The surface this binder covers is broad and mostly made of β-strands. Greasy side chains run through its middle, polar ones are scattered among them, and a loop closes one end. It belongs to the putative nickel-responsive regulator from Verrucomicrobiae, and the binder is a 77-residue miniprotein built as two helices joined by a glycine-rich turn.

Target sequence: MTKISKELVRFSVSMPGDVAAELDCMAAERGFSNRSQCLTSLVRDHLVTHACQQDDTVMMGLITLIYDHQKRDLHNRLTDLQHRHLKEIITIQLVHLEHHQSLQVMLVQGPARTLRSMANEMISVKGVRHGQLQLNTEILPPLHES

Starting binder sequence: DEDEYIRKAIKLANEYAKFQMILFSEFRKAFKEAAKKSGGGGDEDARKELLEALALFKIATQLFIQKFLKKFFKENQ

Computed backbone of the complex, before any changes:
């Protein structure tokens, strides 16, 4: 006899009021009955992503970097990292922004663990002001499956 | 002002990244479907056409992101 609902764990959570308000808005928009149901859904989604950190599954992703392009050492280090990952990088888009900033958007594909590792290396370069990896686990077939 | 500019740029870049992932996925699905209809003949020809289409995709998305970002930042003036 499975008693999954009888293994419910209760605990208290504190969070800033603006975050709680946004959570309640999201719950209403998505049709959840209450905050707990919404939180459970969000946690389940993130647990799937977390399990994929050591995953060999080929995924697509986008690495977004914003950095100060006047820093010569930063450019060289980013270029070296990109050359080491030629197999994973499909495109590099560069946009020059105001205030000496540059935006790079890199379309990448490869095993999830490789994409996370290369993104973390790039984000960790001194002078990178913002960096993010977005993975999509639901949309893309592998390029070489056929 | 500078900090606000950068925050807007980050937000817009993240939205563009989501959009580009969807576009590339749909592009790849459409090309794979077209290659299947042709009977899969000439694997080298299909690969060459994919590489050419990807090159065009790269050019188009570079032009799009340039115009996309300029349009959104200009609306605050």
């Amino acid at each position: 006899m499975t008693k999954i609902s009888k293994e419910l764990v209760r605990f208290s959570v504190s969070m800033p009021g603006d975050v709680a308000a946004e959570l309640d808005c999201m719950a209403a928009e998505r049709g959840f009955s209450n905050r707990s149901q919404c939180l459970t859904s969000l946690v389940r989604d993130h647990l799937v992503t977390h399990a994929c950190q050591q995953d060999d599954t080929v995924m697509m992703g986008l690495i977004t970097l914003i950095y100060d392009h006047q820093k010569r050492d930063l450019h060289n280090r980013l270029t070296d990292l990109q050359h080491r990952h030629l197999k994973e990088i499909i495109t590099i888009q560069l946009v020059h922004l105001e205030h000496h900033q540059s935006l790079q958007v890199m379309l990448v594909q490869g095993p999830a663990r490789t994409l996370r590792s290369m993104a973390n290396e790039m984000i960790s370069v001194k002078g990178v002001r913002h960096g993010q990896l977005q993975l999509n686990t639901e949309i893309l077939p592998p390029l070489h499956e056929s | 002002d500078e900090d606000e500019y950068i925050r807007k740029a980050i937000k817009l870049a993240n939205e563009y990244a989501k959009f580009q992932m969807i576009l590339f996925s749909e592009f790849r699905k459409a090309f794979k479907e077209a290659a299947k209809k042709s009977g899969g003949g000439g694997d080298e020809d299909a690969r060459k056409e994919l590489l050419e289409a990807l090159a065009l995709f790269k050019i188009a998305t570079q032009l799009f992101i340039q115009k996309f970002l300029k349009k959104f930042f200009k609306e605050n003036q």

On the target, the strands present M60, L62, T64 and I66, then I90, T91, Q93, V95 and L97, then L103, V105 and L107. Polar residues such as R129, Q132 and Q134 lie on a further strand, and the loop includes E138 through L143. Binder helix 1 comes before the glycines and helix 2 after them.

Structures and outcomes alike are computed, not measured: each effect comes from comparing how a structure prediction model scores the interface before and after a change. Whether any of these designs really binds is unknown. The starting binder has no dependable predicted placement on the target. At each step, substitutions are made in the reference, meaning the best design so far, and the result replaces the reference only if it ranks better.

### Step 1: I65L

Problem: Position 65 is in the binder's helix 2. I65L keeps the side chain greasy and the same size but changes its branching. Does so small a substitution matter?

Solution: Very much so: the substitution ranks far better, and L65 joins the reference. The starting design offers no trustworthy contacts for comparison. With L65, the complex has a confident modelled placement, and the leucine rests against target residues Q93 and V95. A greasy side chain plausibly suits V95, though the contacts can't say why leucine succeeds where isoleucine doesn't.

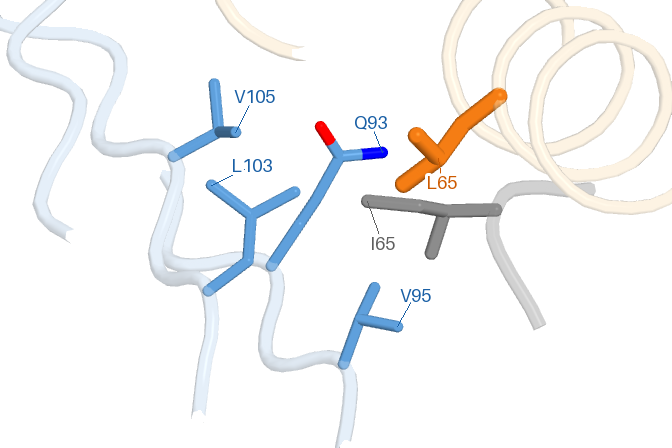
Close-up of I65L near target residues Q93, V95, L103 and V105, with the old side chain in gray, the new one in orange and the target's residues in blue. These views use one predicted model apiece and draw its polar contacts as dashes; a bond that most other predictions lack is treated as absent in the text.

### Step 2: I6H, K58H

Problem: Two histidines go in together, I6H in helix 1 and K58H in helix 2. One replaces a greasy side chain, the other a long charged one. What is the combined effect?

Solution: The pair is computed to be neutral, so the reference keeps I6 and K58. In the reference, I6 lies against target Q101 and R129; H6 touches I66 and R129 and hydrogen-bonds to Q101. K58 loses its contact with target T91 when it becomes histidine. Elsewhere, binder D3 gives up a salt bridge with target R129, while M21 gains contact with Q134. Gains and losses may offset each other, but the two substitutions can't be separated.

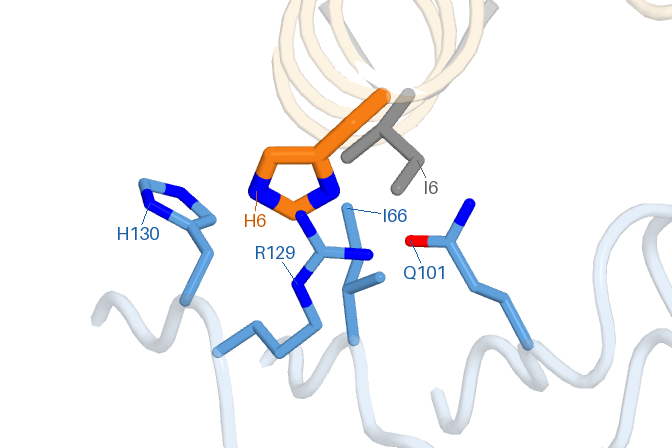
Close-up of I6H near target residues I66, Q101, R129 and H130.

### Step 3: T61A

Problem: T61A, in helix 2, removes a hydroxyl and a methyl group, leaving a very small side chain. Is less better here?

Solution: T61A is favored by the calculation, and A61 enters the reference. The contacts do not explain it: threonine and alanine alike make only a faint contact with target Q93. What can be said is that the small side chain is tolerated beside Q93 and that the threonine hydroxyl isn't needed.

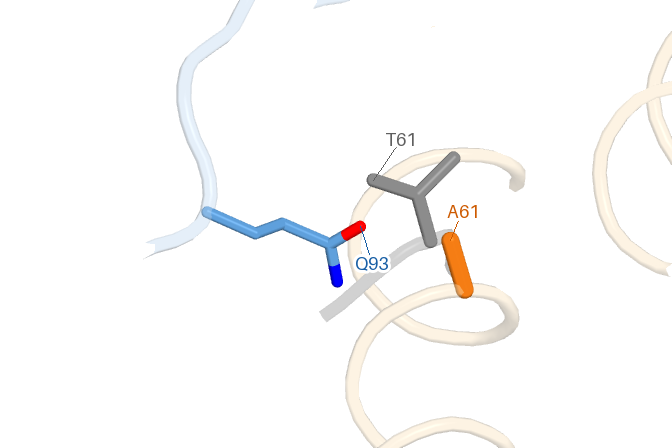
Close-up of T61A near target residue Q93.

### Step 4: K18P, F24Y, A60I

Problem: Three substitutions arrive at once. K18P puts a proline within helix 1, F24Y adds a hydroxyl to an aromatic ring in the same helix, and A60I enlarges a small residue in helix 2. How does the set fare?

Solution: The set ranks far worse, and the reference is unchanged. Position 18 grazes target Q134 before and after, and position 60 has no lasting target contact either way. F24 sits on target M60, whereas Y24 reaches I90, L107 and L140. Meanwhile binder Y16 loses its packing on Q93 and V105. Proline commonly disrupts helices, so K18P is a likely contributor, but no single substitution is isolated.

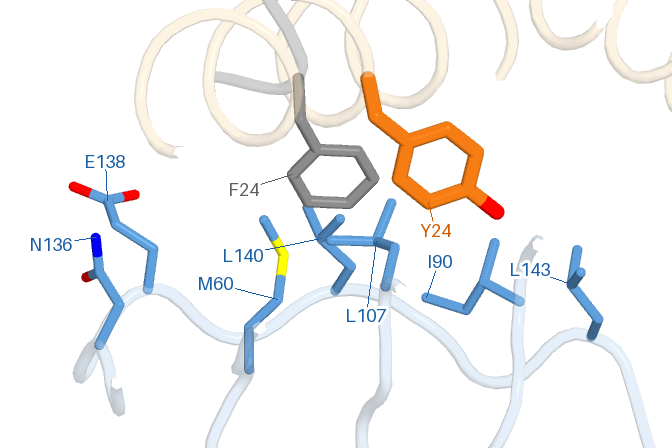
Close-up of F24Y near target residues M60, I90, L107, N136, E138, L140 and L143.

### Step 5: Y5H, N14D, A17F, K58R

Problem: Helix 1 receives Y5H, N14D and A17F, and helix 2 receives K58R. The changes mix a smaller ring, a new negative charge, a much larger side chain and a swap of one positive residue for another. Can the interface absorb them?

Solution: The combination is predicted to bind much more weakly, and none of it is kept. In the reference, Y5 lies against target L97, E98 and H99 and hydrogen-bonds to the backbone of E98. N14 and A17 make only light contacts, and K58 covers T91. The variant has no reliable placement, so its own contacts can't be read. Losing Y5 may matter, but four changes together leave the cause open.

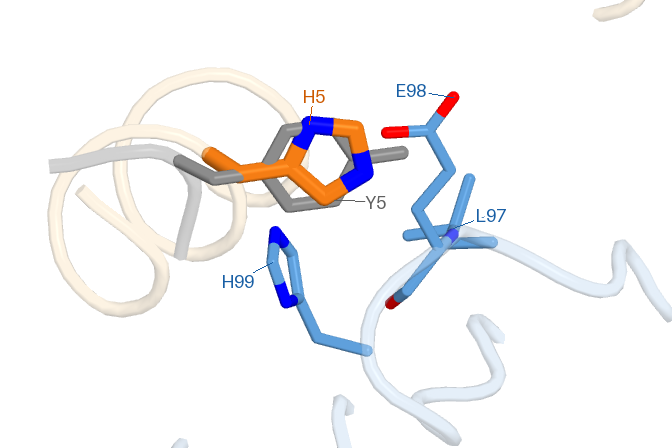
Close-up of Y5H near target residues L97, E98 and H99, with the variant laid onto the earlier design's pose.

### Step 6: Y16F

Problem: Y16F, in helix 1, takes away one hydroxyl and keeps the ring. Does the binder need that polar group?

Solution: Y16F is disfavored by the calculation, so Y16 stays. The tyrosine hydrogen-bonds to target Q93 and packs against both Q93 and V105. Phenylalanine can't make that side-chain hydrogen bond, and its remaining contacts with the two residues are faint. A new contact between binder I6 and target R129 doesn't make up the difference. The likely reason is the lost polar partner for Q93.

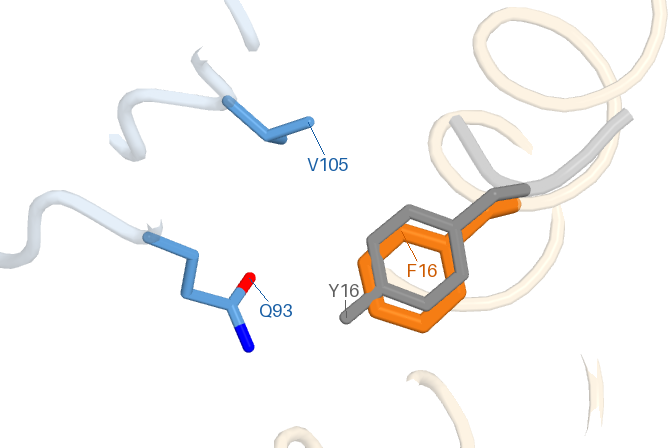
Close-up of Y16F near target residues Q93 and V105.

### Step 7: K32Q

Problem: K32Q, toward the end of helix 1, swaps a positive charge for a neutral polar group. Is the charge doing anything?

Solution: In this reference, apparently not: the substitution ranks about level, and K32 is retained. Neither lysine nor glutamine has a lasting contact with the target. That fits the flat result, though it describes only this version of the binder, and contacts can shift as other positions change.

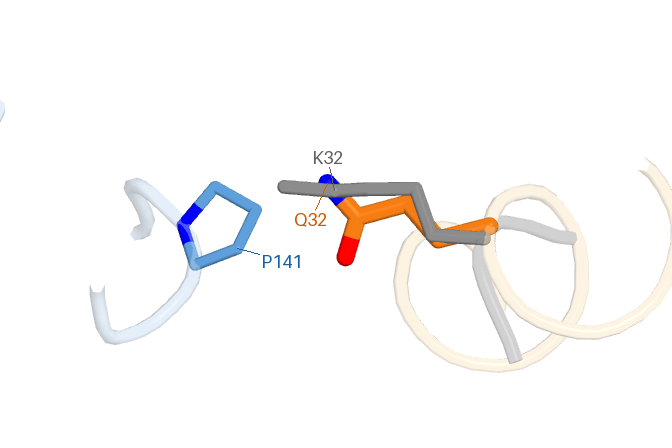
Close-up of K32Q near target residue P141, with the old binder laid onto the new pose.

### Step 8: K58Q

Problem: K58Q again trades a lysine for a neutral glutamine, this time in helix 2. Does this position behave differently?

Solution: Taken alone, K58Q makes no real difference to the computed ranking, and the reference keeps K58. Both side chains pack on target T91, and glutamine adds a hydrogen bond to it. Binder M21 and F24 also gain contacts, with M60 and I139. Against that, D3 loses its salt bridge with target R129, and F57 no longer packs on L107. Better local polarity may simply be balanced by losses elsewhere.

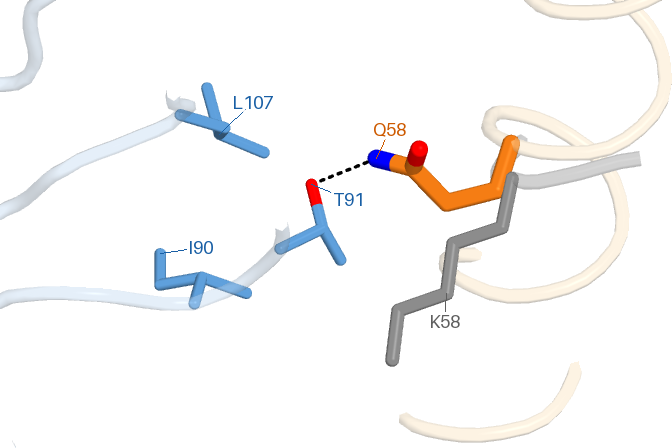
Close-up of K58Q near target residues I90, T91 and L107.

### Step 9: Q20M

Problem: Q20M, in helix 1, exchanges a polar side chain for a greasy one of similar length. Which does the surface prefer?

Solution: Neither, by this calculation: the substitution is neutral and isn't carried forward. Q20 packs on target L62 and hydrogen-bonds to Q93, while M20 has only weak contact with both. M21 gains contact with M60, but F57 loses L107. Methionine can't replace the glutamine's hydrogen bond, yet that loss has no visible cost in the ranking.

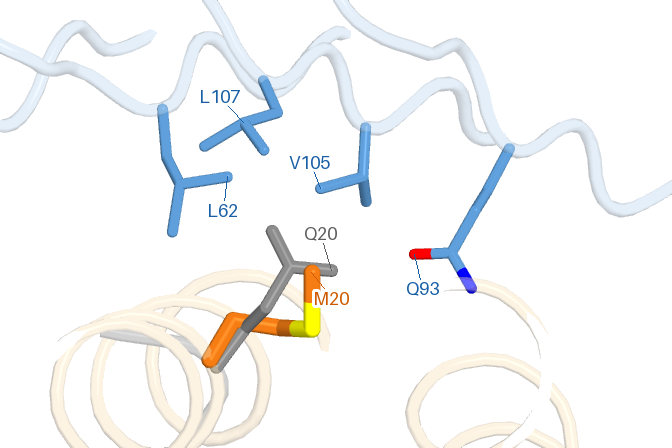
Close-up of Q20M near target residues L62, Q93, V105 and L107.

### Step 10: A9Q, Q62H

Problem: A9Q makes a small helix 1 residue long and polar, while Q62H puts a ring in place of a flexible amide in helix 2. Do the two work together?

Solution: The pair is computed to be highly unfavorable, and A9 and Q62 remain. In the reference, A9 lightly touches target I66 and L97, and Q62 hydrogen-bonds to Q93. The variant loses its dependable placement. Glutamine is a doubtful match for greasy I66 and L97, but the blame can't be divided between the substitutions.

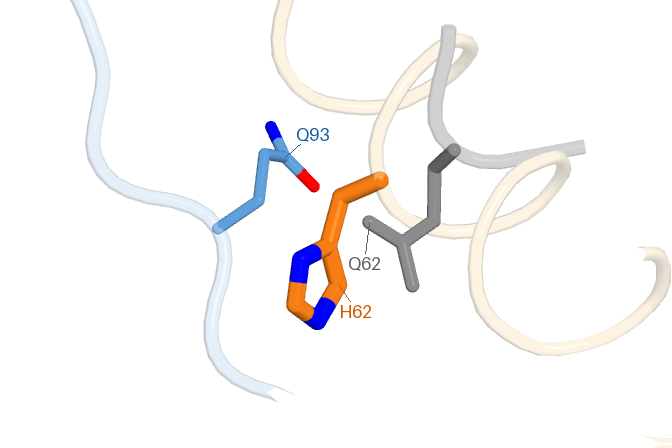
Close-up of Q62H near target residue Q93.

### Step 11: Y5R

Problem: Y5R, near the start of helix 1, replaces an aromatic ring with a long positive side chain. Target E98 is negative, so could charge stand in for the ring?

Solution: No: Y5R is predicted to bind far more weakly, and Y5 stays. The tyrosine contacts target L97, E98 and H99 and hydrogen-bonds to the backbone of E98. With arginine, no reliable placement remains. Because this substitution stands alone, it ties a large loss to position 5. The aromatic ring probably suits this mixed patch better than a charge does.

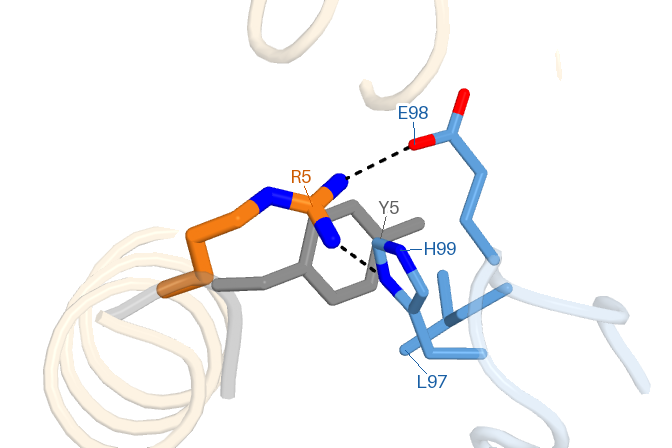
Close-up of Y5R near target residues L97, E98 and H99.

### Step 12: N14D, S25I, L69M

Problem: Helix 1 takes N14D, which adds a negative charge, and S25I, which turns a small polar residue greasy. Helix 2 takes L69M, one greasy side chain for another. Is the trio an improvement?

Solution: Yes, the trio ranks better, and all three substitutions enter the reference. D14 still makes only slight contact with target Q132 and Q134. S25 gives up a hydrogen bond to E138, and I25 just brushes N136 and E138. M69 keeps the contact with V95 and adds L97, while binder I6 and M21 gain R129 and M60. Added greasy contact may help, but the credit belongs to the group.

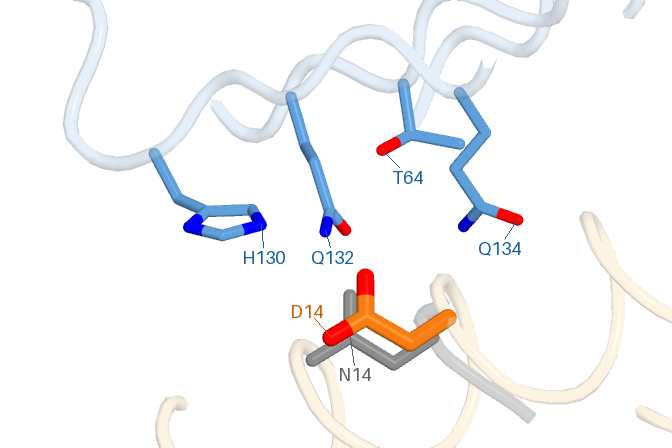
Close-up of N14D near target residues T64, H130, Q132 and Q134.

### Step 13: L65K

Problem: L65K returns to position 65 in helix 2 and puts a charged, flexible chain where leucine sits. Can lysine's greasy stem do the job?

Solution: L65K is strongly disfavored by the calculation, and L65 stays. Leucine packs on target Q93 and V95; lysine keeps only V95. Nearby, binder Y16 and Q62 lose contacts with Q93, and K58 loses T91. A charge is a poor companion for V95, which likely contributes to the loss.

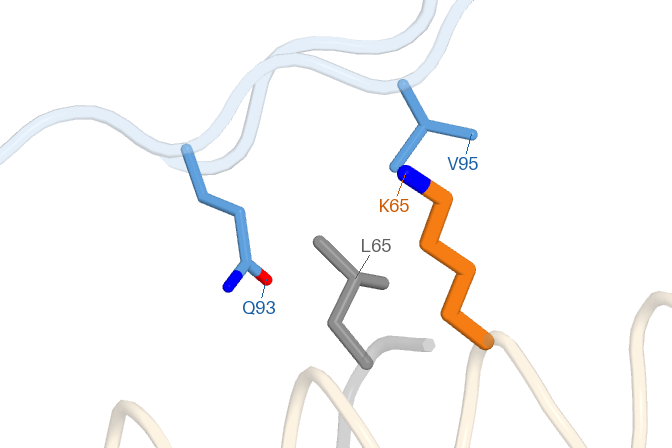
Close-up of L65K near target residues Q93 and V95.

### Step 14: A9M, A13L, Q20R, F24W

Problem: Four helix 1 residues grow at once: A9M, A13L, Q20R and F24W. Does more side chain mean a better interface?

Solution: Not here: the set ranks far worse and is dropped. Several contacts actually increase. M9 packs on target L97, L13 adds I66 to T64 and L103, R20 adds a hydrogen bond to T91, and W24 adds I90 to M60 and L107. Yet binder I10 loses I66, and Y16 loses its packing on Q93. The added bulk may disturb neighboring contacts, though the set doesn't show which residue is responsible.

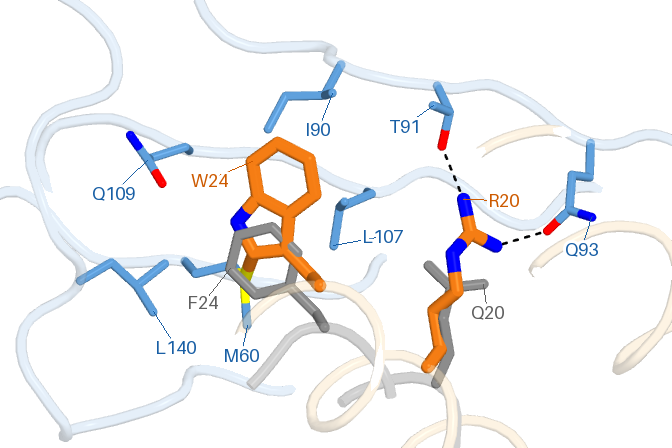
Close-up of Q20R and F24W near target residues M60, I90, T91, Q93, L107, Q109 and L140.

### Step 15: F31M

Problem: F31M replaces an aromatic ring in helix 1 with a flexible greasy chain. How much does that ring count?

Solution: A great deal, it seems: F31M is computed to be very unfavorable, and F31 is kept. Neither side chain has a lasting target contact, so the effect isn't a direct one. Binder Y16 and Q62 both lose contact with target Q93, while D14 gains a hydrogen bond to H130. F31 may support the binder's own shape, but the target contacts can't confirm that.

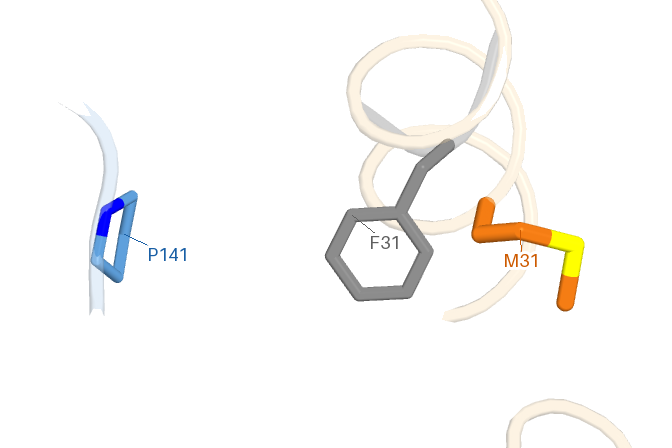
Close-up of F31M near target residue P141.

### Step 16: R28I, K58Q

Problem: R28I makes a charged helix 1 position greasy, and K58Q reappears in helix 2. What happens when they come together?

Solution: The pair is predicted to bind more tightly, and both substitutions join the reference. R28 barely meets target L140, whereas I28 packs on E138, I139 and L140. Q58 keeps T91, hydrogen-bonds to it, and also hydrogen-bonds to the backbone of I92. On the losing side, binder E2 gives up a salt bridge with R129. Since K58Q alone was neutral in an earlier reference, R28I may supply much of the gain, but it is never tested by itself.

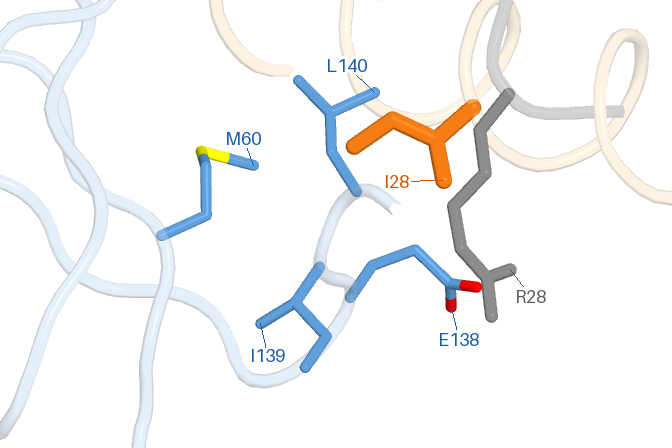
Close-up of R28I near target residues M60, E138, I139 and L140.

### Step 17: A13V, L54I

Problem: A13V slightly enlarges a small helix 1 residue, and L54I changes only the branching of a greasy one in helix 2. Are such mild substitutions safe?

Solution: Together they rank far worse, so A13 and L54 remain. V13 touches more of the target than A13 does, adding T64 and L103 to I66. I54 keeps I90 and L140 but loses L143. Binder Y16 also loses Q93, and M21 loses M60. The weaker reach toward L143 is one possible cause, but the substitutions aren't separated.

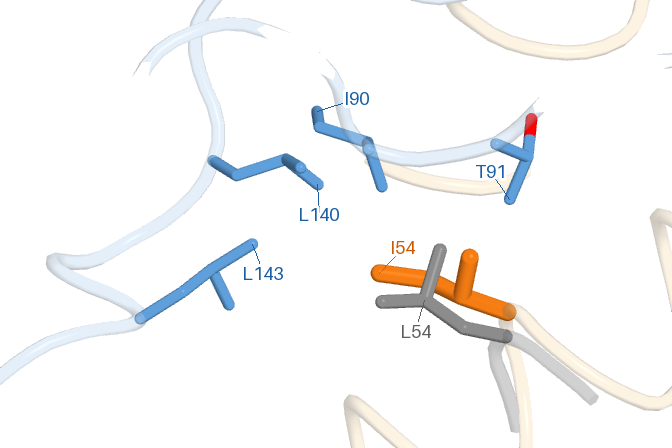
Close-up of L54I near target residues I90, T91, L140 and L143.

### Step 18: K32L

Problem: Position 32 in helix 1 comes up again, now in a changed reference. K32L swaps the charge for a greasy side chain. Does it still matter little?

Solution: It now matters greatly: K32L is strongly disfavored, and K32 stays. In this reference the lysine forms a salt bridge with target E138 and a hydrogen bond to the backbone of I139. Leucine can make neither and packs on P141 instead. I28 also loses contact with E138. Losing a positive partner for E138 is the likeliest reason.

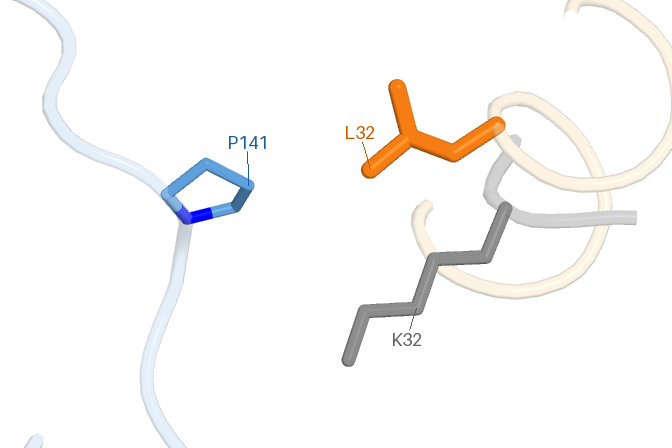
Close-up of K32L near target residue P141, with the old binder laid onto the new pose.

### Step 19: D3E, A9V, L51Q, M69V

Problem: D3E lengthens an acid and A9V adds modest bulk in helix 1; L51Q turns a greasy residue polar and M69V shortens another in helix 2. Where does this mix land?

Solution: The mix ranks better, and all four substitutions are carried forward. E3 lightly touches target R129, and binder E2 forms a salt bridge with it. V9 packs on I66 and L97, which A9 only grazed. Position 51 barely changes, and V69 keeps V95 but drops L97. Some hydrogen bonds are lost, including one from R47 to the backbone of L143. Modest greasy bulk at position 9 fits its surroundings, but the gain belongs to the set.

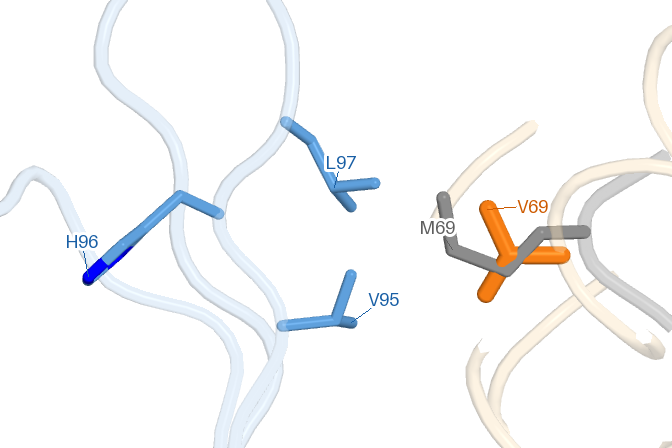
Close-up of M69V near target residues V95, H96 and L97.

### The overall best

The design from step 19 is the overall best, and it ranks far better than the start, with a confident predicted interface.

Final binder sequence: DEEEYIRKVIKLADEYAKFQMILFIEFIKAFKEAAKKSGGGGDEDARKELQEALALFQIAAQLFLQKFVKKFFKENQ

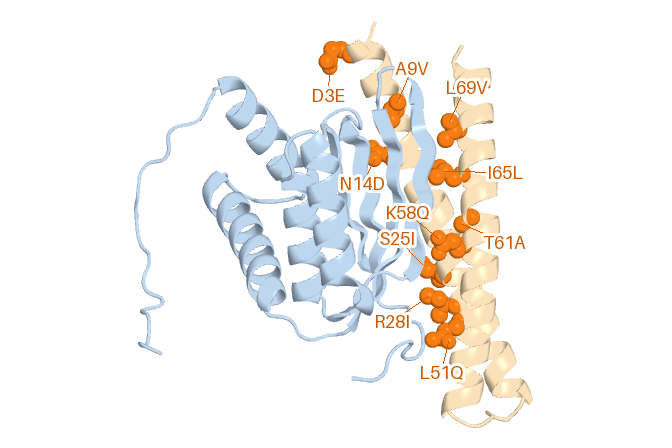
The whole final complex, with the target in pale blue, the binder in pale orange and the side chains that differ from the start as orange spheres.

### What this target wants from a binder

The predictions favor a greasy helix 2 side chain at position 65 to meet target Q93 and V95. Leucine is the best choice tried, while isoleucine and lysine both rank far worse. In helix 1, they favor tyrosine at 5, for the L97 to H99 patch, and at 16, where its hydroxyl serves Q93. At the loop end, lysine at 32 matters once it pairs with E138, and isoleucine at 28 looks promising beside L140, though it is tested only alongside K58Q.

Other positions call for restraint. Alanine suits position 61. Valine at 9 appears in a favored set, while glutamine and methionine there appear only in disfavored ones. Larger residues at 13, and tyrosine or tryptophan in place of F24, also occur only in sets that rank far worse, so caution is sensible but blame is unproven. Position 58 accepts lysine or glutamine about equally when tested alone.

The predictions advise against a charge at 65 or in place of Y5, and against disturbing F31 even though it doesn't touch the target. They also warn against counting contacts as proof: several variants gain them and still rank far worse.